# Substitutions in an antibody Fv against a PqqD family protein

Our target was a PqqD family protein from Tistrella: MPITPETTVTRNDDLMIAEIDGEVVLMHVDKGNYYGLDQIGSDIWERMAGPVSVADLHAALVADYEGDAEEIRADLMELLERMAEHDLVRVAA

We began with this antibody Fv: VH: QVQLVQSGAEVKKPGASVKVSCKAFGYNFTLYSIHWVRQAPGQGLEWVGWIRPNSGSTNYAQKFQGRVTMTRDTSISTAYMELSRLRSDDTAVYYCARQAMFGFALDIWGQGTMVTVSS VL: DIQMTQSPSSVSASVGDRVTIACRASESILQLLNWYQQRPGKAPQLLIYAANNLESGVPSRFSGSGSGTDFTLTINSLQPEDFATYYCQQAIRNPVTFGGGTKLEIK

Backbone model:
């Protein structure tokens, strides 16, 4: 499913979540795979504690981080696409 | 399009300092840590440290504590590594690399900056 | 510190061969192990992240496996452009550490 600004993202509830040195590590229980998120990826993960639209995530990041809004959007989209690819988040129109 | 471009080669005498720059293009500089990794001629990769451009916080390998300073200028999307009290065994190519948000991997590398320390 | 040990340090192989490179961590790093390819005179390039995930644009003849402390990189049907040095790397804990590298040479 393609991710758009109107897409709602939610965490996969079947993950085990740990923190190592202040950064999130996710375990996909069914696949047995581990994925690390750096400081900024961990911040974005925390902002997905409940369902949230891509547009709202983008707006929050633009408010809190320096830089070009379109570059922030592109970086956010890449992260979300990788998370969805590995079933770490679920997407809905 | 996404790339890191480093400053040019340097030749230094023992005891001097060198400052290498690393400019980011095509992505938001403040969202990714920048690592510095060096490689002496014919040798493997050696981690020097990282900087988080959003906060300026750093972590250095113990070997370089007291001799390395990593900084950044977010207004020009540029990271810097300064190494002082240079010795001949500091001769190496110095790379900057971006840490991906996902997987802790270094997904984009600069072209490298040769630093030669000779008397 | 987490020590990363690669083996072999070098290997000679022919185009079309299957090559396997090992990496061992001194303590568990879960699956947070990355592989890099470095061609002579070039910067390293990410091949595989999180043990078994191919980075975008990496040919499917590359694969990774392992978890805990023991990891492998496999190249099926070796091509001329694959003659390079390969490094494993952990970043689960500071300091970040690399394996010593495996140089893959043409036979």

Let's look at the site. It combined strands around target Tyr34 to Leu37 with helices bearing Ile40, Ile72 and Leu79, and it was dotted with acidic residues such as Glu23, Glu66 and Asp75. In the middle, CDR-H3 paired backbone to backbone with target Gly36 and Asp38.

Binder residues carry a VH or VL label, unlabelled residues are the target's, and numbering is sequential along each chain. Every structure and outcome here came from computation, and none was measured in an assay. Each candidate was built on the best design so far, the working design, and compared with it.

## VH R52G

We first assessed target binding for VH R52G, and this candidate was predicted to bind less strongly than the starting design. VH Arg52, in CDR-H2, had formed a salt bridge with Glu23 while hydrogen bonding to Gln39 and resting against it. Glycine kept none of this. VH Pro53 picked up Gln39 and Ile40, but packing was lost in CDR-H1 and CDR-L1. Arginine stayed.

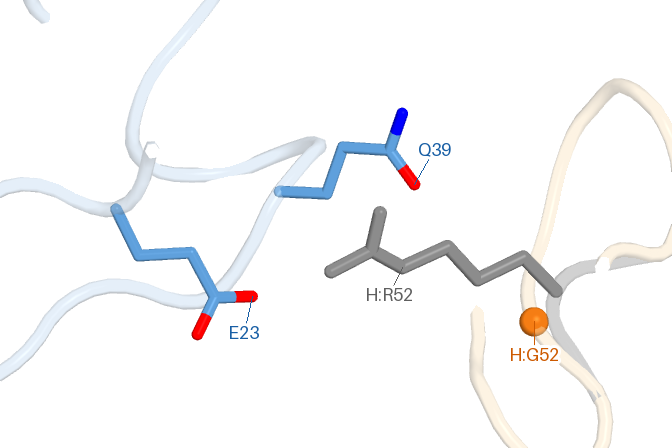
VH R52G, with the old side chain in gray, the new residue in orange, and target Glu23 and Gln39 in blue. Here and below, any dashes link polar atoms that lie close in one sampled model; the text goes by what most predictions agree on, which may be fewer bonds.

## VH G26I

According to the prediction, VH G26I made the binder no better or worse at holding the target. This CDR-H1 position only grazed Glu71 with either residue, so the added hydrocarbon apparently found little to cover. The working design kept glycine.

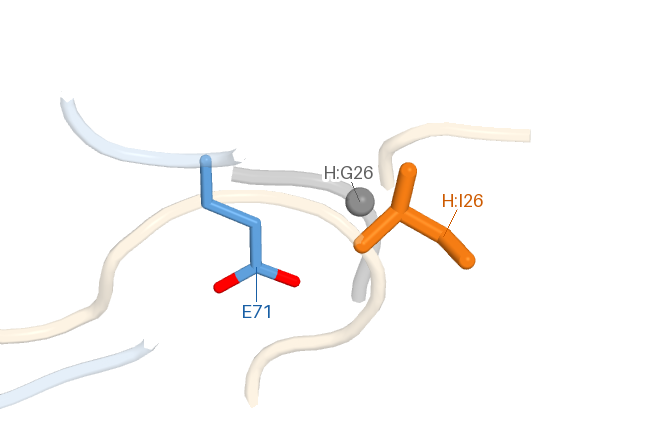
VH G26I beside target Glu71.

## VH R52L

When VH R52L was applied, predicted binding stayed about flat. Leucine gave up the salt bridge and hydrogen bond but lay against Gln39 and Ile40. Set beside the glycine result, this suggested that nonpolar packing could stand in for arginine's polar contacts. The substitution was not carried forward.

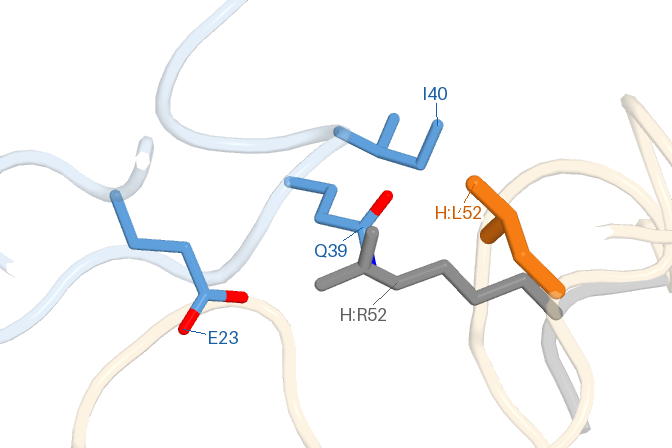
VH R52L with target Glu23, Gln39 and Ile40.

## VH T30K

Next we examined VH T30K, and modelled binding was greatly diminished. VH Thr30, in CDR-H1, had hydrogen bonded to the backbone of Glu66. The lysine candidate could not be placed reliably on the target, so its contacts were unknown. Perhaps a long, charged side chain could not replace a short one bonding so close to the backbone. Threonine remained.

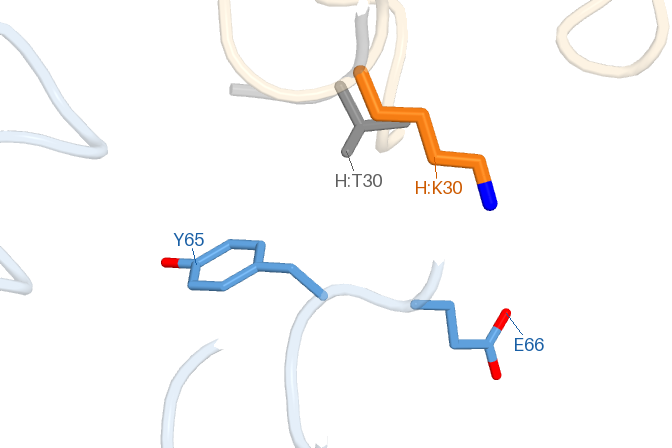
VH T30K near target Tyr65 and Glu66.

## VH R52Y

Once the binder took on VH R52Y, its expected engagement with the target was severely impaired. No trustworthy arrangement emerged to show what replaced arginine's contacts with Glu23 and Gln39. Since leucine had been tolerated, lost charge alone seemed an unlikely cause, and the rigid ring may have fitted poorly. The candidate was dropped.

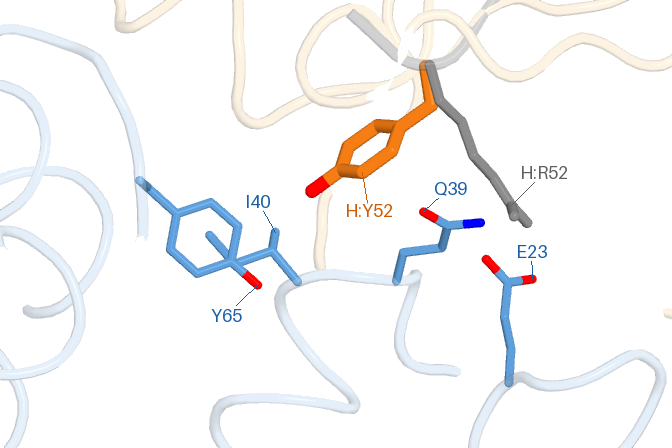
VH R52Y with target Glu23, Gln39, Ile40 and Tyr65.

## VH F102L

The VH F102L substitution boosted predicted affinity. In CDR-H3, VH Phe102 had touched Tyr35, Leu37, Leu79, Arg82, His86 and Leu88, whereas leucine retained only Tyr35, Leu37 and Arg82. The contacts alone did not explain the gain, though a smaller, more flexible hydrophobic side chain may have sat more comfortably between strand and helix. This candidate became the working design.

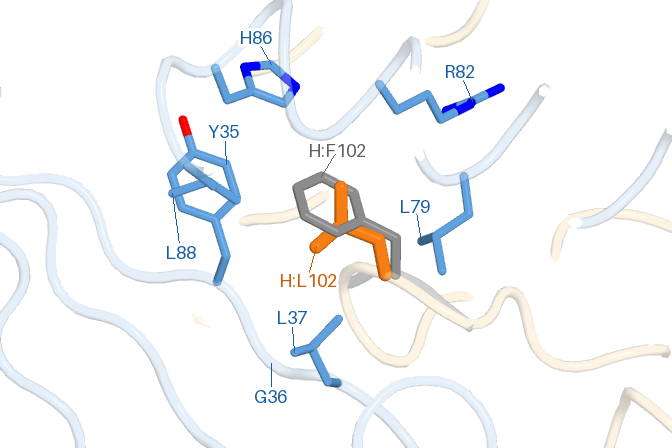
VH F102L among target Tyr35, Leu37, Leu79, Arg82, His86 and Leu88.

## VL L30W

Assessed for binding, the VL L30W candidate was predicted to hold about as strongly as the working design. VL Leu30, in CDR-L1, had rested on Tyr34. Tryptophan also reached Ala18, Ile20 and Val25, and VL Gln31 gained a hydrogen bond to the backbone of Gly32. Notice that the wider footprint brought no clear benefit. Leucine stayed.

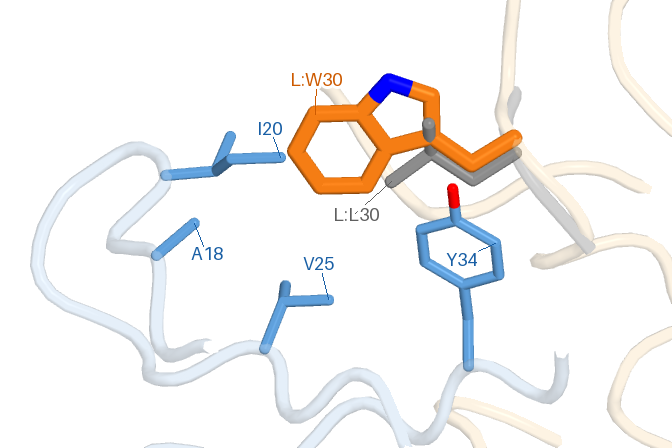
VL L30W with target Ala18, Ile20, Val25 and Tyr34.

## VL R93K

By the prediction, VL R93K left the binder's grip essentially unchanged. VL Arg93, in CDR-L3, had formed a salt bridge with Asp21, while lysine made no lasting contact despite its like charge. That bridge probably contributed little, as is common for charge pairs exposed to water. Arginine was retained.

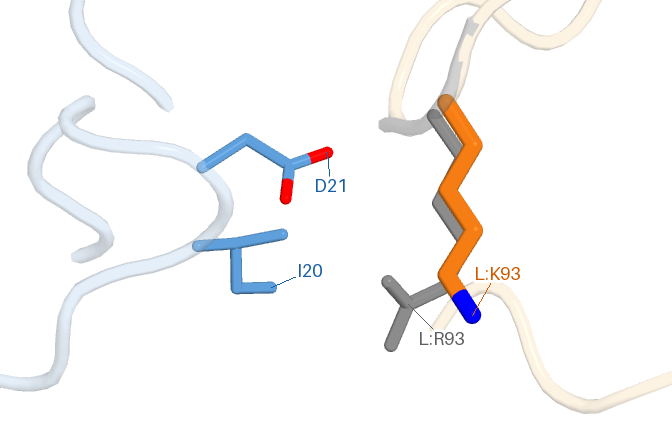
VL R93K beside target Ile20 and Asp21.

## VH G26V

With VH G26V applied, computed binding stayed roughly level. Valine, like glycine and isoleucine, merely brushed Glu71, and elsewhere VH Met101 stopped packing against Asp38. This position seemed too peripheral for either branched side chain to help, and the working design stood.

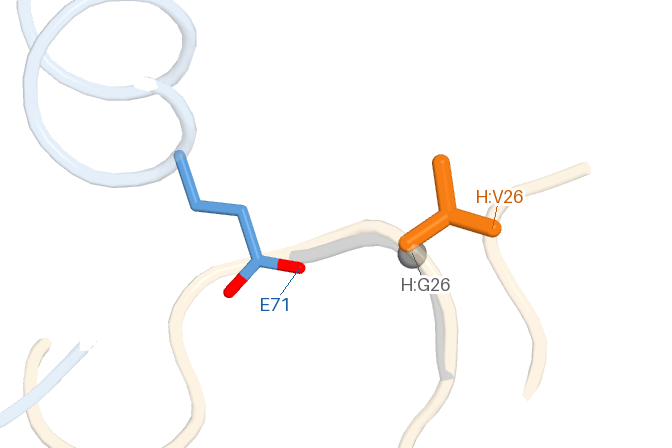
VH G26V near target Glu71.

## VH N28A

Here we examined VH N28A, and predicted binding was greatly enhanced. Alanine lost the asparagine's hydrogen bond to the backbone of Glu66, but kept its packing against Glu71 and Ile72 and its own backbone hydrogen bond to Asp75. Nearby in CDR-H1, VH Thr30 now leaned on Glu66, while VH Leu31 lost Asp75. In CDR-H3, VH Met101 lost Ile44.

Why might removing a hydrogen bond help? Burying an amide costs it its contacts with water, and that bond may not have repaid the cost. Alanine joined the working design.

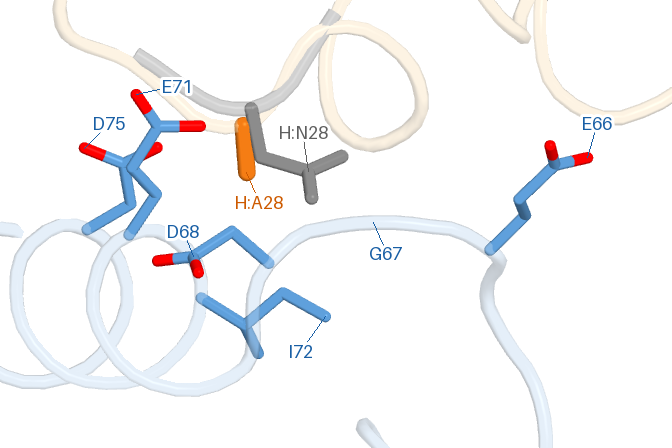
VH N28A with target Glu66, Glu71, Ile72 and Asp75.

## VH Y32F

When the binder took on VH Y32F, its modelled engagement was preserved. VH Tyr32, in CDR-H1, had both packed against Asp75 and hydrogen bonded to it. Phenylalanine kept just the packing, which suggested that the hydroxyl was dispensable. With no gain, tyrosine stayed.

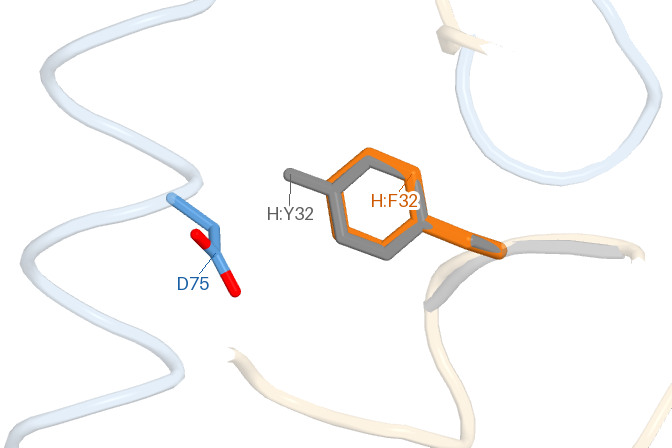
VH Y32F beside target Asp75.

## VH L31I

The VH L31I substitution badly compromised predicted affinity. VH Leu31, in CDR-H1, had nestled among Ile40, Tyr65 and Ile72. Isoleucine still met Ile40 and Tyr65 but traded Ile72 for the charged Asp75. These isomers differ in where they branch, so shape probably mattered at this hydrophobic patch. Leucine was kept.

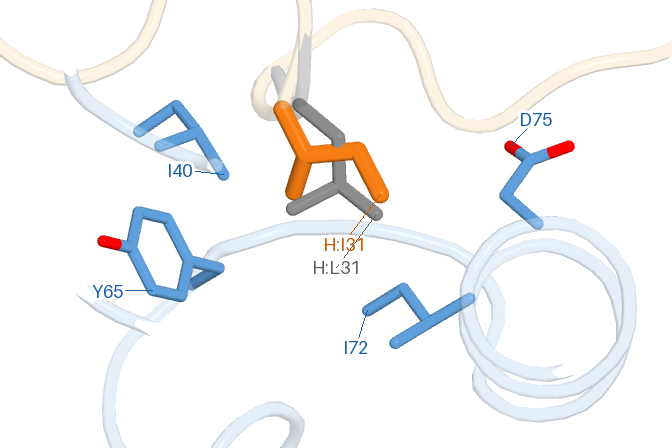
VH L31I among target Ile40, Tyr65, Ile72 and Asp75.

## VH N54Q

We then assessed VH N54Q, which was computed to bind about as strongly as the working design. VH Asn54, in CDR-H2, had lain against Tyr65. The longer glutamine did too, and added a hydrogen bond to the backbone of Glu66, possibly offset by the cost of ordering a more flexible side chain. It was not adopted.

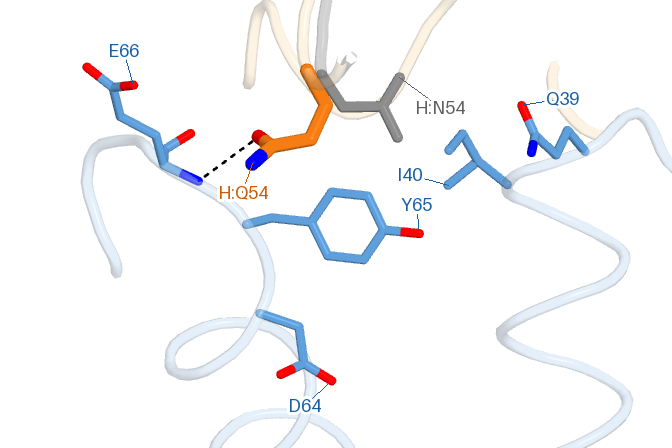
VH N54Q with target Gln39, Ile40, Asp64, Tyr65 and Glu66.

## VH F104K

According to the prediction, VH F104K made the binder better at holding the target. VH Phe104, in CDR-H3, had lain across Glu23, Gly36, Leu37 and Asp38. Lysine preserved the packing from Gly36 to Asp38 and formed a salt bridge with Glu23. Meanwhile VH Leu102 gained Met83 and Leu88, and VL Leu32 gained Gly36. A hydrocarbon stem with a positive tip plausibly suited this acidic surface better than a neutral ring. Lysine entered the working design.

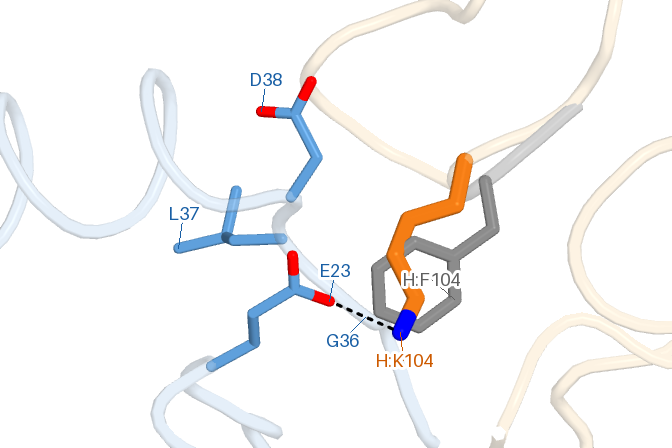
VH F104K with target Glu23, Gly36, Leu37 and Asp38.

## VH Y32H

When VH Y32H was applied, expected binding stayed about the same. In this working design VH Tyr32 only packed against Asp75. Histidine hydrogen bonded to it instead, and VH Met101 also came to touch Asp75. Either kind of contact apparently served, and tyrosine remained.

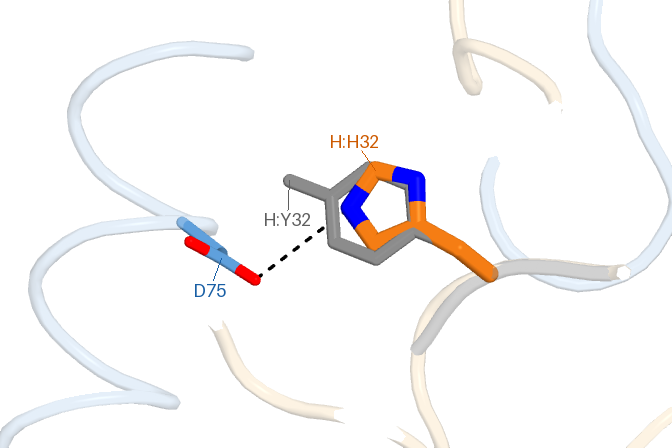
VH Y32H near target Asp75.

## VH N54L

We examined VH N54L, and predicted binding was largely unaffected. Leucine kept asparagine's contact with Tyr65 and extended to Glu66. As with glutamine, reaching further along this target loop seemed to earn little, so asparagine stayed.

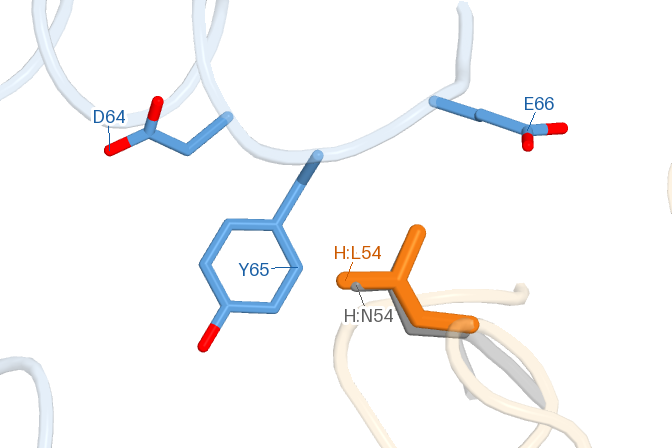
VH N54L with target Asp64, Tyr65 and Glu66.

## VH N28A, F102L and F104K together

The best design overall carried these three substitutions. It was predicted to bind far better than the start, with a confidently modelled interface.

Here is its sequence: VH: QVQLVQSGAEVKKPGASVKVSCKAFGYAFTLYSIHWVRQAPGQGLEWVGWIRPNSGSTNYAQKFQGRVTMTRDTSISTAYMELSRLRSDDTAVYYCARQAMLGKALDIWGQGTMVTVSS VL: DIQMTQSPSSVSASVGDRVTIACRASESILQLLNWYQQRPGKAPQLLIYAANNLESGVPSRFSGSGSGTDFTLTINSLQPEDFATYYCQQAIRNPVTFGGGTKLEIK

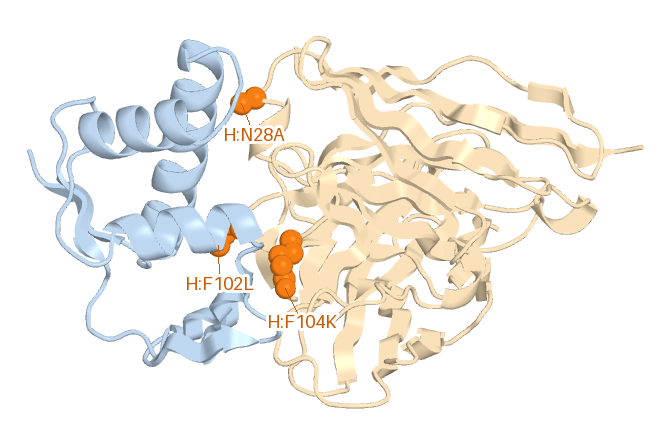
The whole final complex, with the target in pale blue, the binder in pale orange, and side chains that differ from the start as orange spheres.

So what did this target want from a binder? In CDR-H3, the predictions favored leucine over phenylalanine at VH 102, against Tyr35 and Leu37, and lysine at VH 104, beside Glu23. The backbone pairing of VH Met101 and VH Gly103 with the target persisted, though neither position was varied. In CDR-H1, they favored a small alanine at VH 28, threonine at VH 30 bonding to the Glu66 backbone, and leucine at VH 31 against Tyr65 and Ile72. At VH 52, either arginine or leucine served to cover Gln39.

The substitutions tried at VH 26, 32 and 54 and at VL 30 and 93 made little predicted difference, even when they added contacts. What the predictions disfavored was glycine at VH 52 and, much more strongly, tyrosine there, lysine at VH 30 and isoleucine at VH 31. Even on this acidic site, positive charge was favored only in the right place, and a side chain's fit appeared to matter more than how much of the target it touched.